Changing a minibinder against a Bacillus SCP2 protein

Our target was an SCP2 sterol-binding domain-containing protein from Bacillus.

Target sequence: MKELLEQFASAVLREKHLRPILPSTPIYVCFQLDYELVFIKISTDGCEIFAKSQGRTDVWIKGDCETLQFIITGKERIRKLESENRIRLTGKLKDILLAEALFYLSEKRLSA

Starting binder sequence: MSEEELEEEALRLLKQAKDAVDEVLDEVEEYDSSSADADEAAAMIEFVVELAIYIRQPHIPLSEKLKVFKRAIRSFGRYLRRFRRRLRRR

Computed backbone of the complex, before any changes:
């Protein structure tokens, strides 16, 4: 899970044209697999990955390993997986939708 | 315009589009993520991300990208205004 997030973070860093759409106030997305937590901070400075909470969590996603990997690699939309009861999802709509778009669309463009 | 000026203009327009979407989505924040309004909000954010990805295409001249960009943003602005009006009439 952490390695996949690091690959995503590297891809975002390479895309300088994403910087204007990244949030000025960072958002923190938590991926939870059982008792394991991994956090990704998304901001205009790019993405950073943490094993511990930084005091703020804007989007919380709990699911099994395969399902979280589908999200991170852009194979499935976050909201689709929630509607199928494959994940538990908490957060503001705006933050959820931005995370979904970044994960889902970044992978599809990178595979061209 | 120089390549630098064209790129700065494109990034400024992208930022403006993102800010406009954020302003509208602050009005939707209270809706269920499974609603039809959430689907439209997703499309708005995805449009902005796709514009950012489009700018980086290496085989299209930046001046041509900017023309497509400006036209796309104008159409999107009309869409945002219609969506916002609908939300406010509820």
């Amino acid at each position: 899970m952490k390695e996949l997030l690091e690959q995503f973070a590297s891809a975002v860093l390479r895309e300088k044209h994403l910087r204007p759409i990244l949030p000025s106030t960072p958002i923190y997305v938590c991926f939870q697999l059982d008792y394991e937590l991994v956090f990704i901070k998304i901001s205009t400075d790019g993405c950073e990955i943490f094993a511990k909470s930084q005091g703020r969590t804007d989007v919380w996603i709990k699911g099994d390993c395969e399902t979280l990997q589908f999200i991170i690699t852009g194979k499935e939309r976050i909201r689709k997986l929630e509607s199928e009861n494959r994940i538990r999802l908490t957060g503001k709509l705006k933050d959820i939708l931005l995370a979904e778009a970044l994960f889902y669309l970044s992978e599809k463009r990178l595979s061209a | 315009m120089s390549e630098e000026e064209l790129e700065e203009e494109a990034l400024r327009l992208l930022k403006q589009a993102k800010d406009a979407v954020d302003e509208v989505l602050d009005e939707v924040e209270e809706y269920d993520s499974s609603s039809a309004d959430a689907d439209e909000a997703a499309a708005m954010i995805e449009f902005v991300v796709e514009l950012a990805i489009y700018i980086r295409q290496p085989h299209i001249p930046l001046s041509e990208k900017l023309k497509v960009f400006k036209r796309a943003i104008r159409s999107f602005g009309r869409y945002l205004r219609r969506f916002r009006r609908r939300l406010r009439r509820r």

Every structure and every shift in binding here came from computation, not from measurement.

We begin with E29L, in the binder's first helix, where Glu29 only grazed the target's Lys92. The predicted interaction kept about the strength of the starting design, which remained the running best. Leu29 rested against target Leu93, while the backbone of binder Ser33 lost its hydrogen bond to target Arg79, so gains and losses may have cancelled.

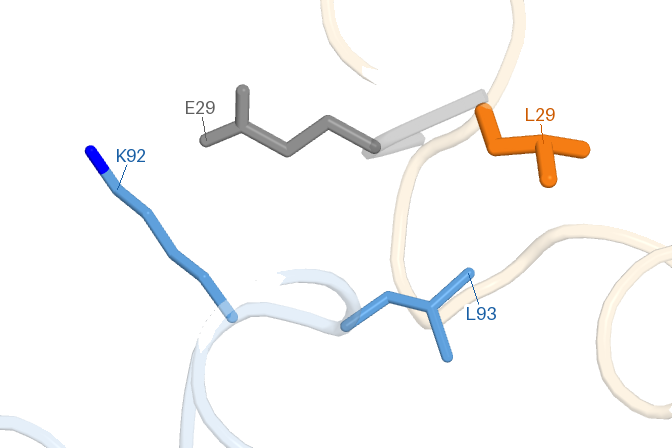
E29L beside target Lys92 and Leu93, with the old side chain gray, the new one orange and target residues blue. Throughout, dashed lines are the polar contacts of just the one model drawn; the text follows the consensus of the predictions, so the two can differ.

In the same helix, K18M replaced a lysine that lay against target Ile21 and hydrogen-bonded to its backbone. The computed verdict for binding was essentially no change. Methionine kept the packing without the hydrogen bond, suggesting that the bond was dispensable.

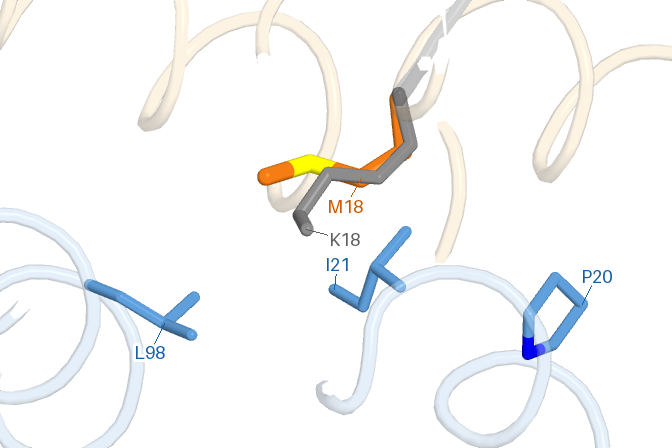
K18M with target Pro20, Ile21 and Leu98.

The next variant paired K15E with D26W, both in the first helix. Lys15 had leaned on target Pro20, and Asp26 had formed a salt bridge with target Lys94. The prediction suggested poorer binding. Glu15 scarcely reached the proline, Trp26 found no lasting partner, and binder Leu25 came away from Lys94. Either the lost charge pair or the thinner packing could have been responsible.

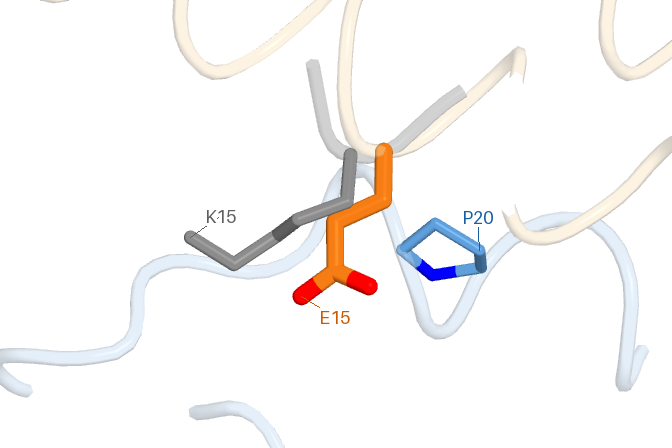
K15E next to target Pro20.

K18D came together with R56H, in the second helix. Lys18 had its packing and hydrogen bond at target Ile21, while Arg56 lay against target Glu15 and His17, forming a salt bridge with the glutamate. This variant was predicted to bind about as well as the running best. Asp18 still met Ile21, but His56 only brushed the target. A new salt bridge from binder Asp22 to target Lys94 may have offset the losses.

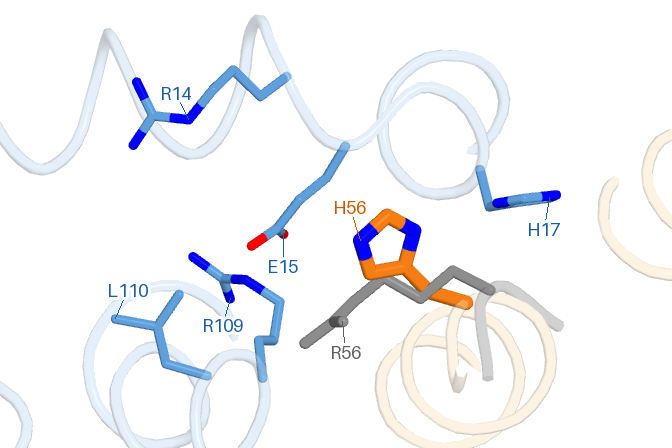
R56H among target Arg14, Glu15, His17 and Arg109.

A52V changed a second-helix alanine that made only glancing contact with target His17, Leu18 and Ile21. The modeled complex suggested much tighter binding, and this variant became the running best. Val52 packed against target Ile21 and Leu105, and nearby binder Val49 gained contact with target Ala101 and Tyr104. Valine's extra methyl groups probably filled a hydrophobic gap that alanine had left open, burying surface with a side chain that had little flexibility to lose.

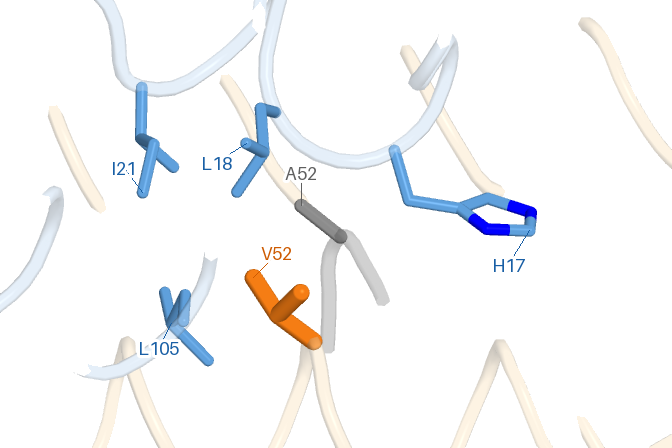
A52V with target His17, Leu18, Ile21 and Leu105.

With Val52 in place, E29D shortened a glutamate that now lay against target Lys92 and hydrogen-bonded to the backbone of target Leu93. The predicted interaction was about as strong as the running best's. Asp29 hardly reached Lys92, but binder Tyr31 picked up that lysine and a hydrogen bond to target Glu82, perhaps in compensation.

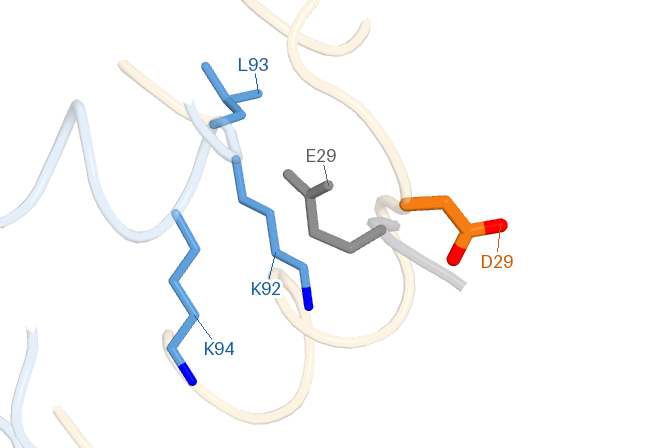
E29D near target Lys92, Leu93 and Lys94.

Then came D22Y with E46L. Asp22, in the first helix, skimmed target Lys94, and Glu46, in the second, formed a salt bridge with target Arg77. Here the computed verdict was impaired binding. Tyr22 packed against target Lys94 and Leu98 and hydrogen-bonded to target Asp95, whereas Leu46 made no stable contact. Losing the salt bridge plausibly outweighed the tyrosine's new contacts, though neither change was tried alone.

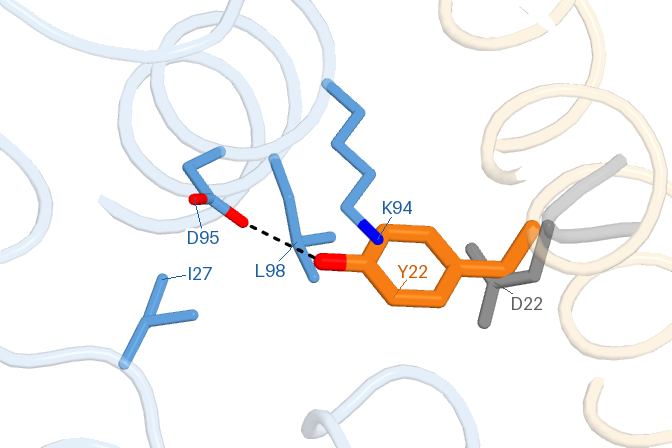
D22Y with target Ile27, Lys94, Asp95 and Leu98.

R56W replaced an arginine that by now paired with target Glu15, lay against target His17, Leu105 and Arg109, and hydrogen-bonded to the Leu105 backbone. The calculation suggested roughly unchanged binding. Trp56 gave up the salt bridge but packed on target His17, Leu18, Leu105 and Arg109, with a hydrogen bond to the histidine. The broad ring apparently made up for the lost charge pair and no more.

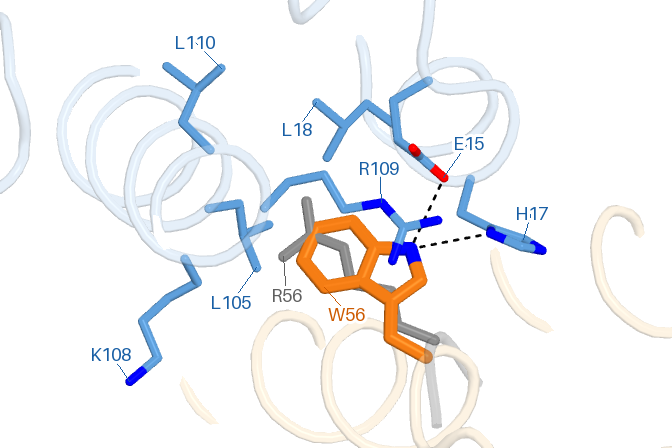
R56W among target Glu15, His17, Leu18, Leu105 and Arg109.

V49L enlarged a second-helix valine that sat against target Ala101, Tyr104 and Leu105. This variant was expected to bind less avidly than the running best. Leu49 reached target Ile21 but left Tyr104, and contacts shifted elsewhere, with binder Lys15 coming off target Pro20. Both side chains are hydrophobic, so the likely issue was shape, with compact valine fitting this surface better.

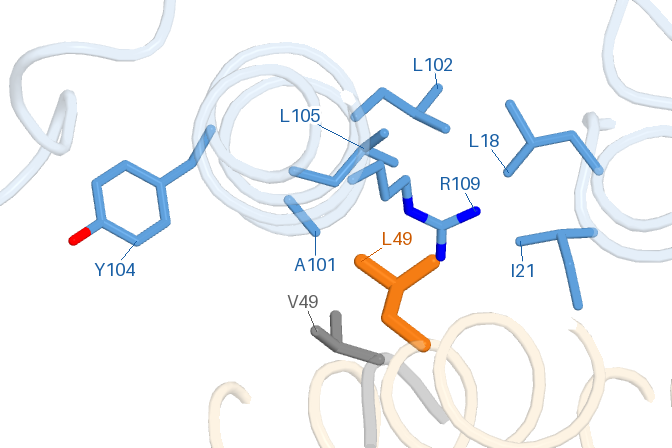
V49L with target Ile21, Ala101, Tyr104 and Leu105.

A38R and I45M arrived together in the second helix, where Ala38 touched target Leu93 and Ile45 touched target Leu97. The modeled complex pointed to tighter binding, and the pair joined A52V in the running best. Arg38 stayed on Leu93, Met45 spanned target Leu97 and Leu98, and binder Leu25 gained Leu93 and Leu97, although some packing elsewhere was lost. Flexible methionine and arginine's long hydrocarbon stem may have covered these leucines better, but we cannot credit either change separately.

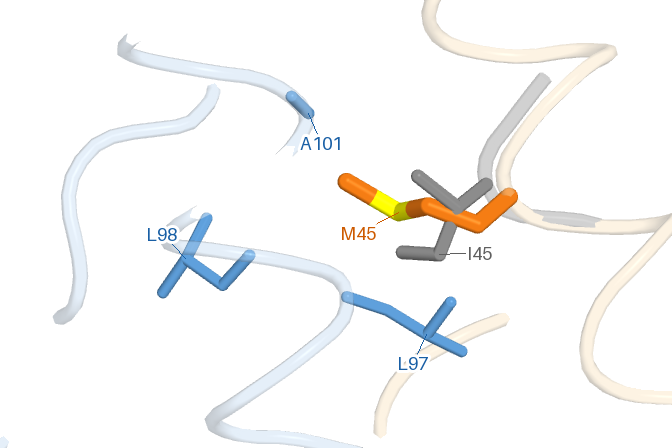
I45M beside target Leu97, Leu98 and Ala101.

E29D was tried again on this new background, where Glu29 rested on target Lys92. The interaction was predicted to hold its strength. Asp29 exchanged that packing for a hydrogen bond to the backbone of target Leu93, seemingly an even trade.

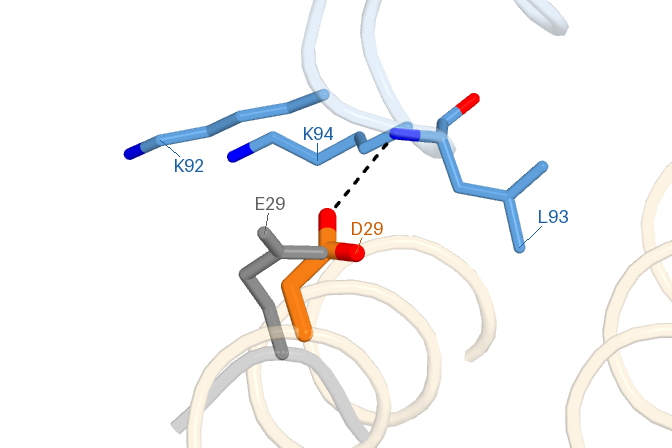
E29D with target Lys92, Leu93 and Lys94.

L11Y changed a first-helix leucine that lay across target His17 and Pro20. The computed verdict was no real change in binding. Tyr11 kept both contacts and extended to target Lys16, but binder Glu7 stopped packing on that lysine, and binder Met45 left target Leu98. The ring seemed to redistribute contact more than add to it.

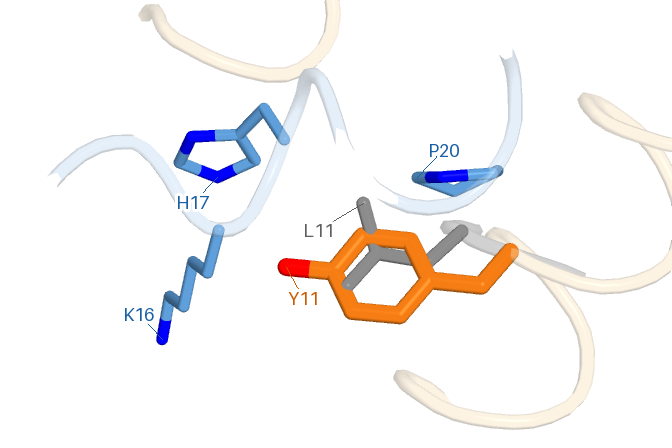
L11Y beside target Lys16, His17 and Pro20.

E46D shortened the glutamate that paired with target Arg77 while sitting close to the like charge of target Glu100. The prediction suggested much the same binding. Asp46 formed salt bridges with both Arg77 and Arg79 of the target, yet remained near Glu100. Either acid apparently served, and the extra pairing brought no evident benefit.

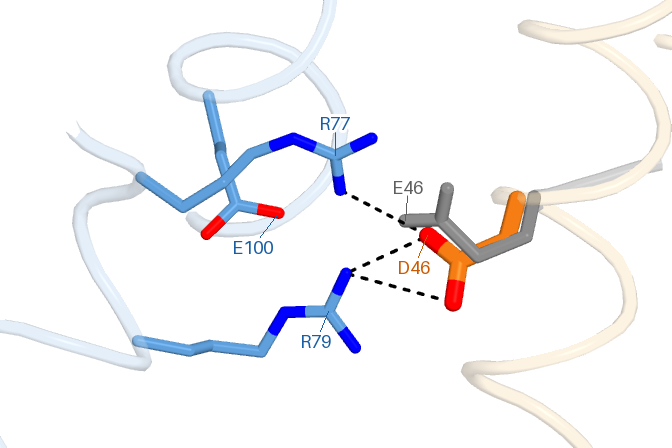
E46D with target Arg77, Arg79 and Glu100.

L11Y then returned alongside I53E. Leu11 touched target His17 and Pro20, and Ile53, in the second helix, touched target Leu105. The variant was expected to bind about as well as the running best. Tyr11 again added target Lys16, while Glu53 hydrogen-bonded to target Tyr104 and formed a salt bridge with target Lys108. Since L11Y alone had been neutral, these polar contacts probably just replaced the isoleucine's packing.

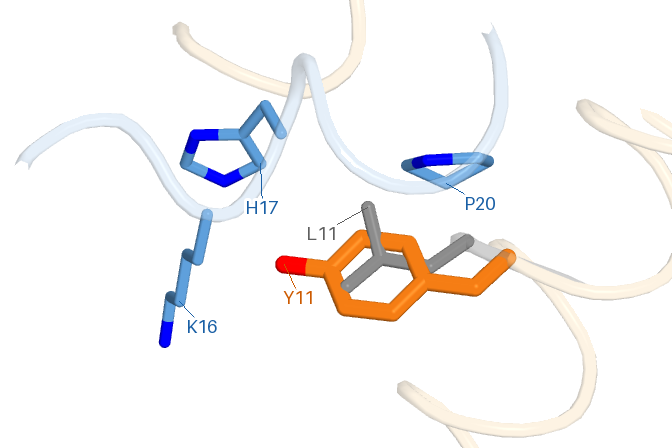
L11Y in the paired variant, with target Lys16, His17 and Pro20.

Another variant combined E29D and E46D, shortening the glutamates that met target Lys92 and Arg77, respectively. The modeled complex suggested no appreciable change in binding. Asp46 again paired with target Arg77 and Arg79, and Asp29 only skirted target Lys92, Leu93 and Lys94. Changes that were neutral apart appeared to stay neutral together.

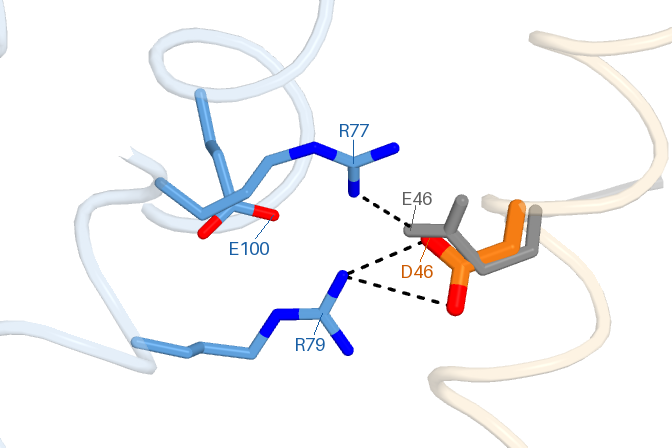
E46D in the paired variant, with target Arg77, Arg79 and Glu100.

Q57A trimmed a loop glutamine that had no persistent contact with the target. The predicted interaction roughly matched the running best. Ala57 made no lasting contact either, and although binder Arg56 lost its packing on target Leu105, that seemed to cost little.

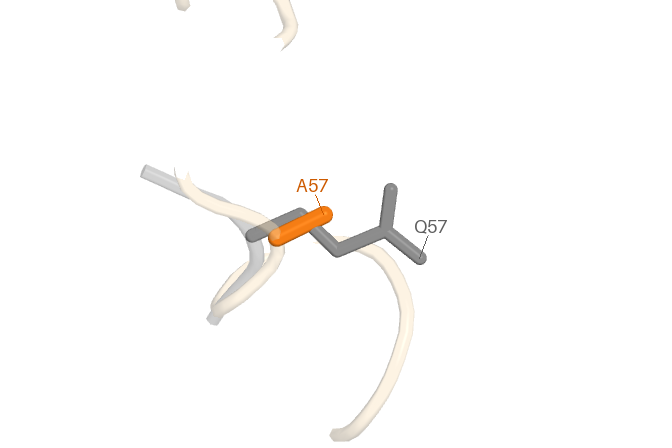
Q57A, with no target residue near enough to draw.

E64R reversed a charge in the binder's third helix, where Glu64 did not engage the target. The computed verdict was, in effect, unchanged binding. Arg64 found no partner, presumably because it lay too far from the interface.

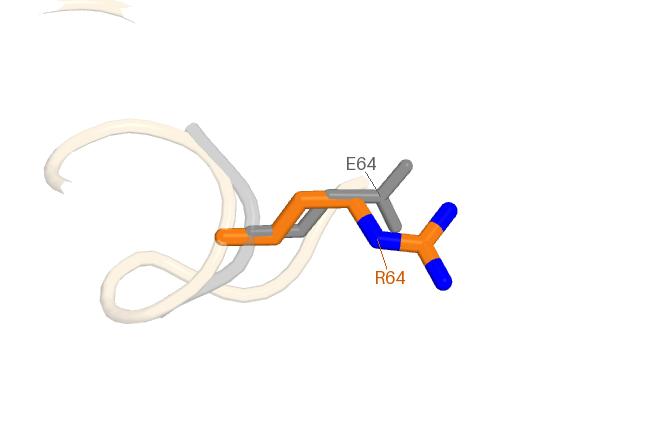
E64R, with no target residue within drawing range.

The best design overall therefore carried A38R, I45M and A52V. It was predicted to bind far better than the start, and its interface was modeled with confidence.

Final binder sequence: MSEEELEEEALRLLKQAKDAVDEVLDEVEEYDSSSADRDEAAAMMEFVVELVIYIRQPHIPLSEKLKVFKRAIRSFGRYLRRFRRRLRRR

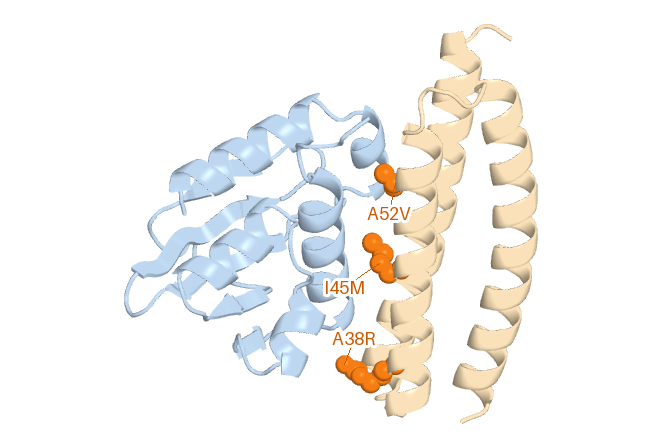
The whole final complex, with the target pale blue, the binder pale orange and the side chains that differ from the start as orange spheres.

So what did this target want from a binder? Above all, the predictions favored well-fitted hydrophobic side chains along the binder's second helix. That meant valine rather than alanine at position 52, against target Leu105, and valine rather than leucine at 49, against target Ala101, Tyr104 and Leu105. Binder Met45 and Arg38 were favored as a pair, covering target Leu93, Leu97 and Leu98 with help from binder Leu25. On the first helix, binder Leu11, Leu14, Lys15 and Lys18 supplied nonpolar surface for target His17, Pro20 and Ile21.

Around that core, the favored design kept complementary charges, with binder Glu7, Asp26, Asp39 and Glu46 facing target Lys16, Lys94, Arg79 and Arg77, respectively, and binder Arg56 facing target Glu15. The predictions argued against swapping the acids at 26 and 46 for bulky hydrophobic residues, although each warning came from a paired change, so K15E and D22Y remained suspects too. Binder positions 11, 18, 29, 53 and 56 accepted other chemistry without a predicted gain, and changes off the interface offered nothing. A new contact was often only a trade, and the largest predicted gain came from a small increase in size where a side chain had fallen just short of a hydrophobic surface.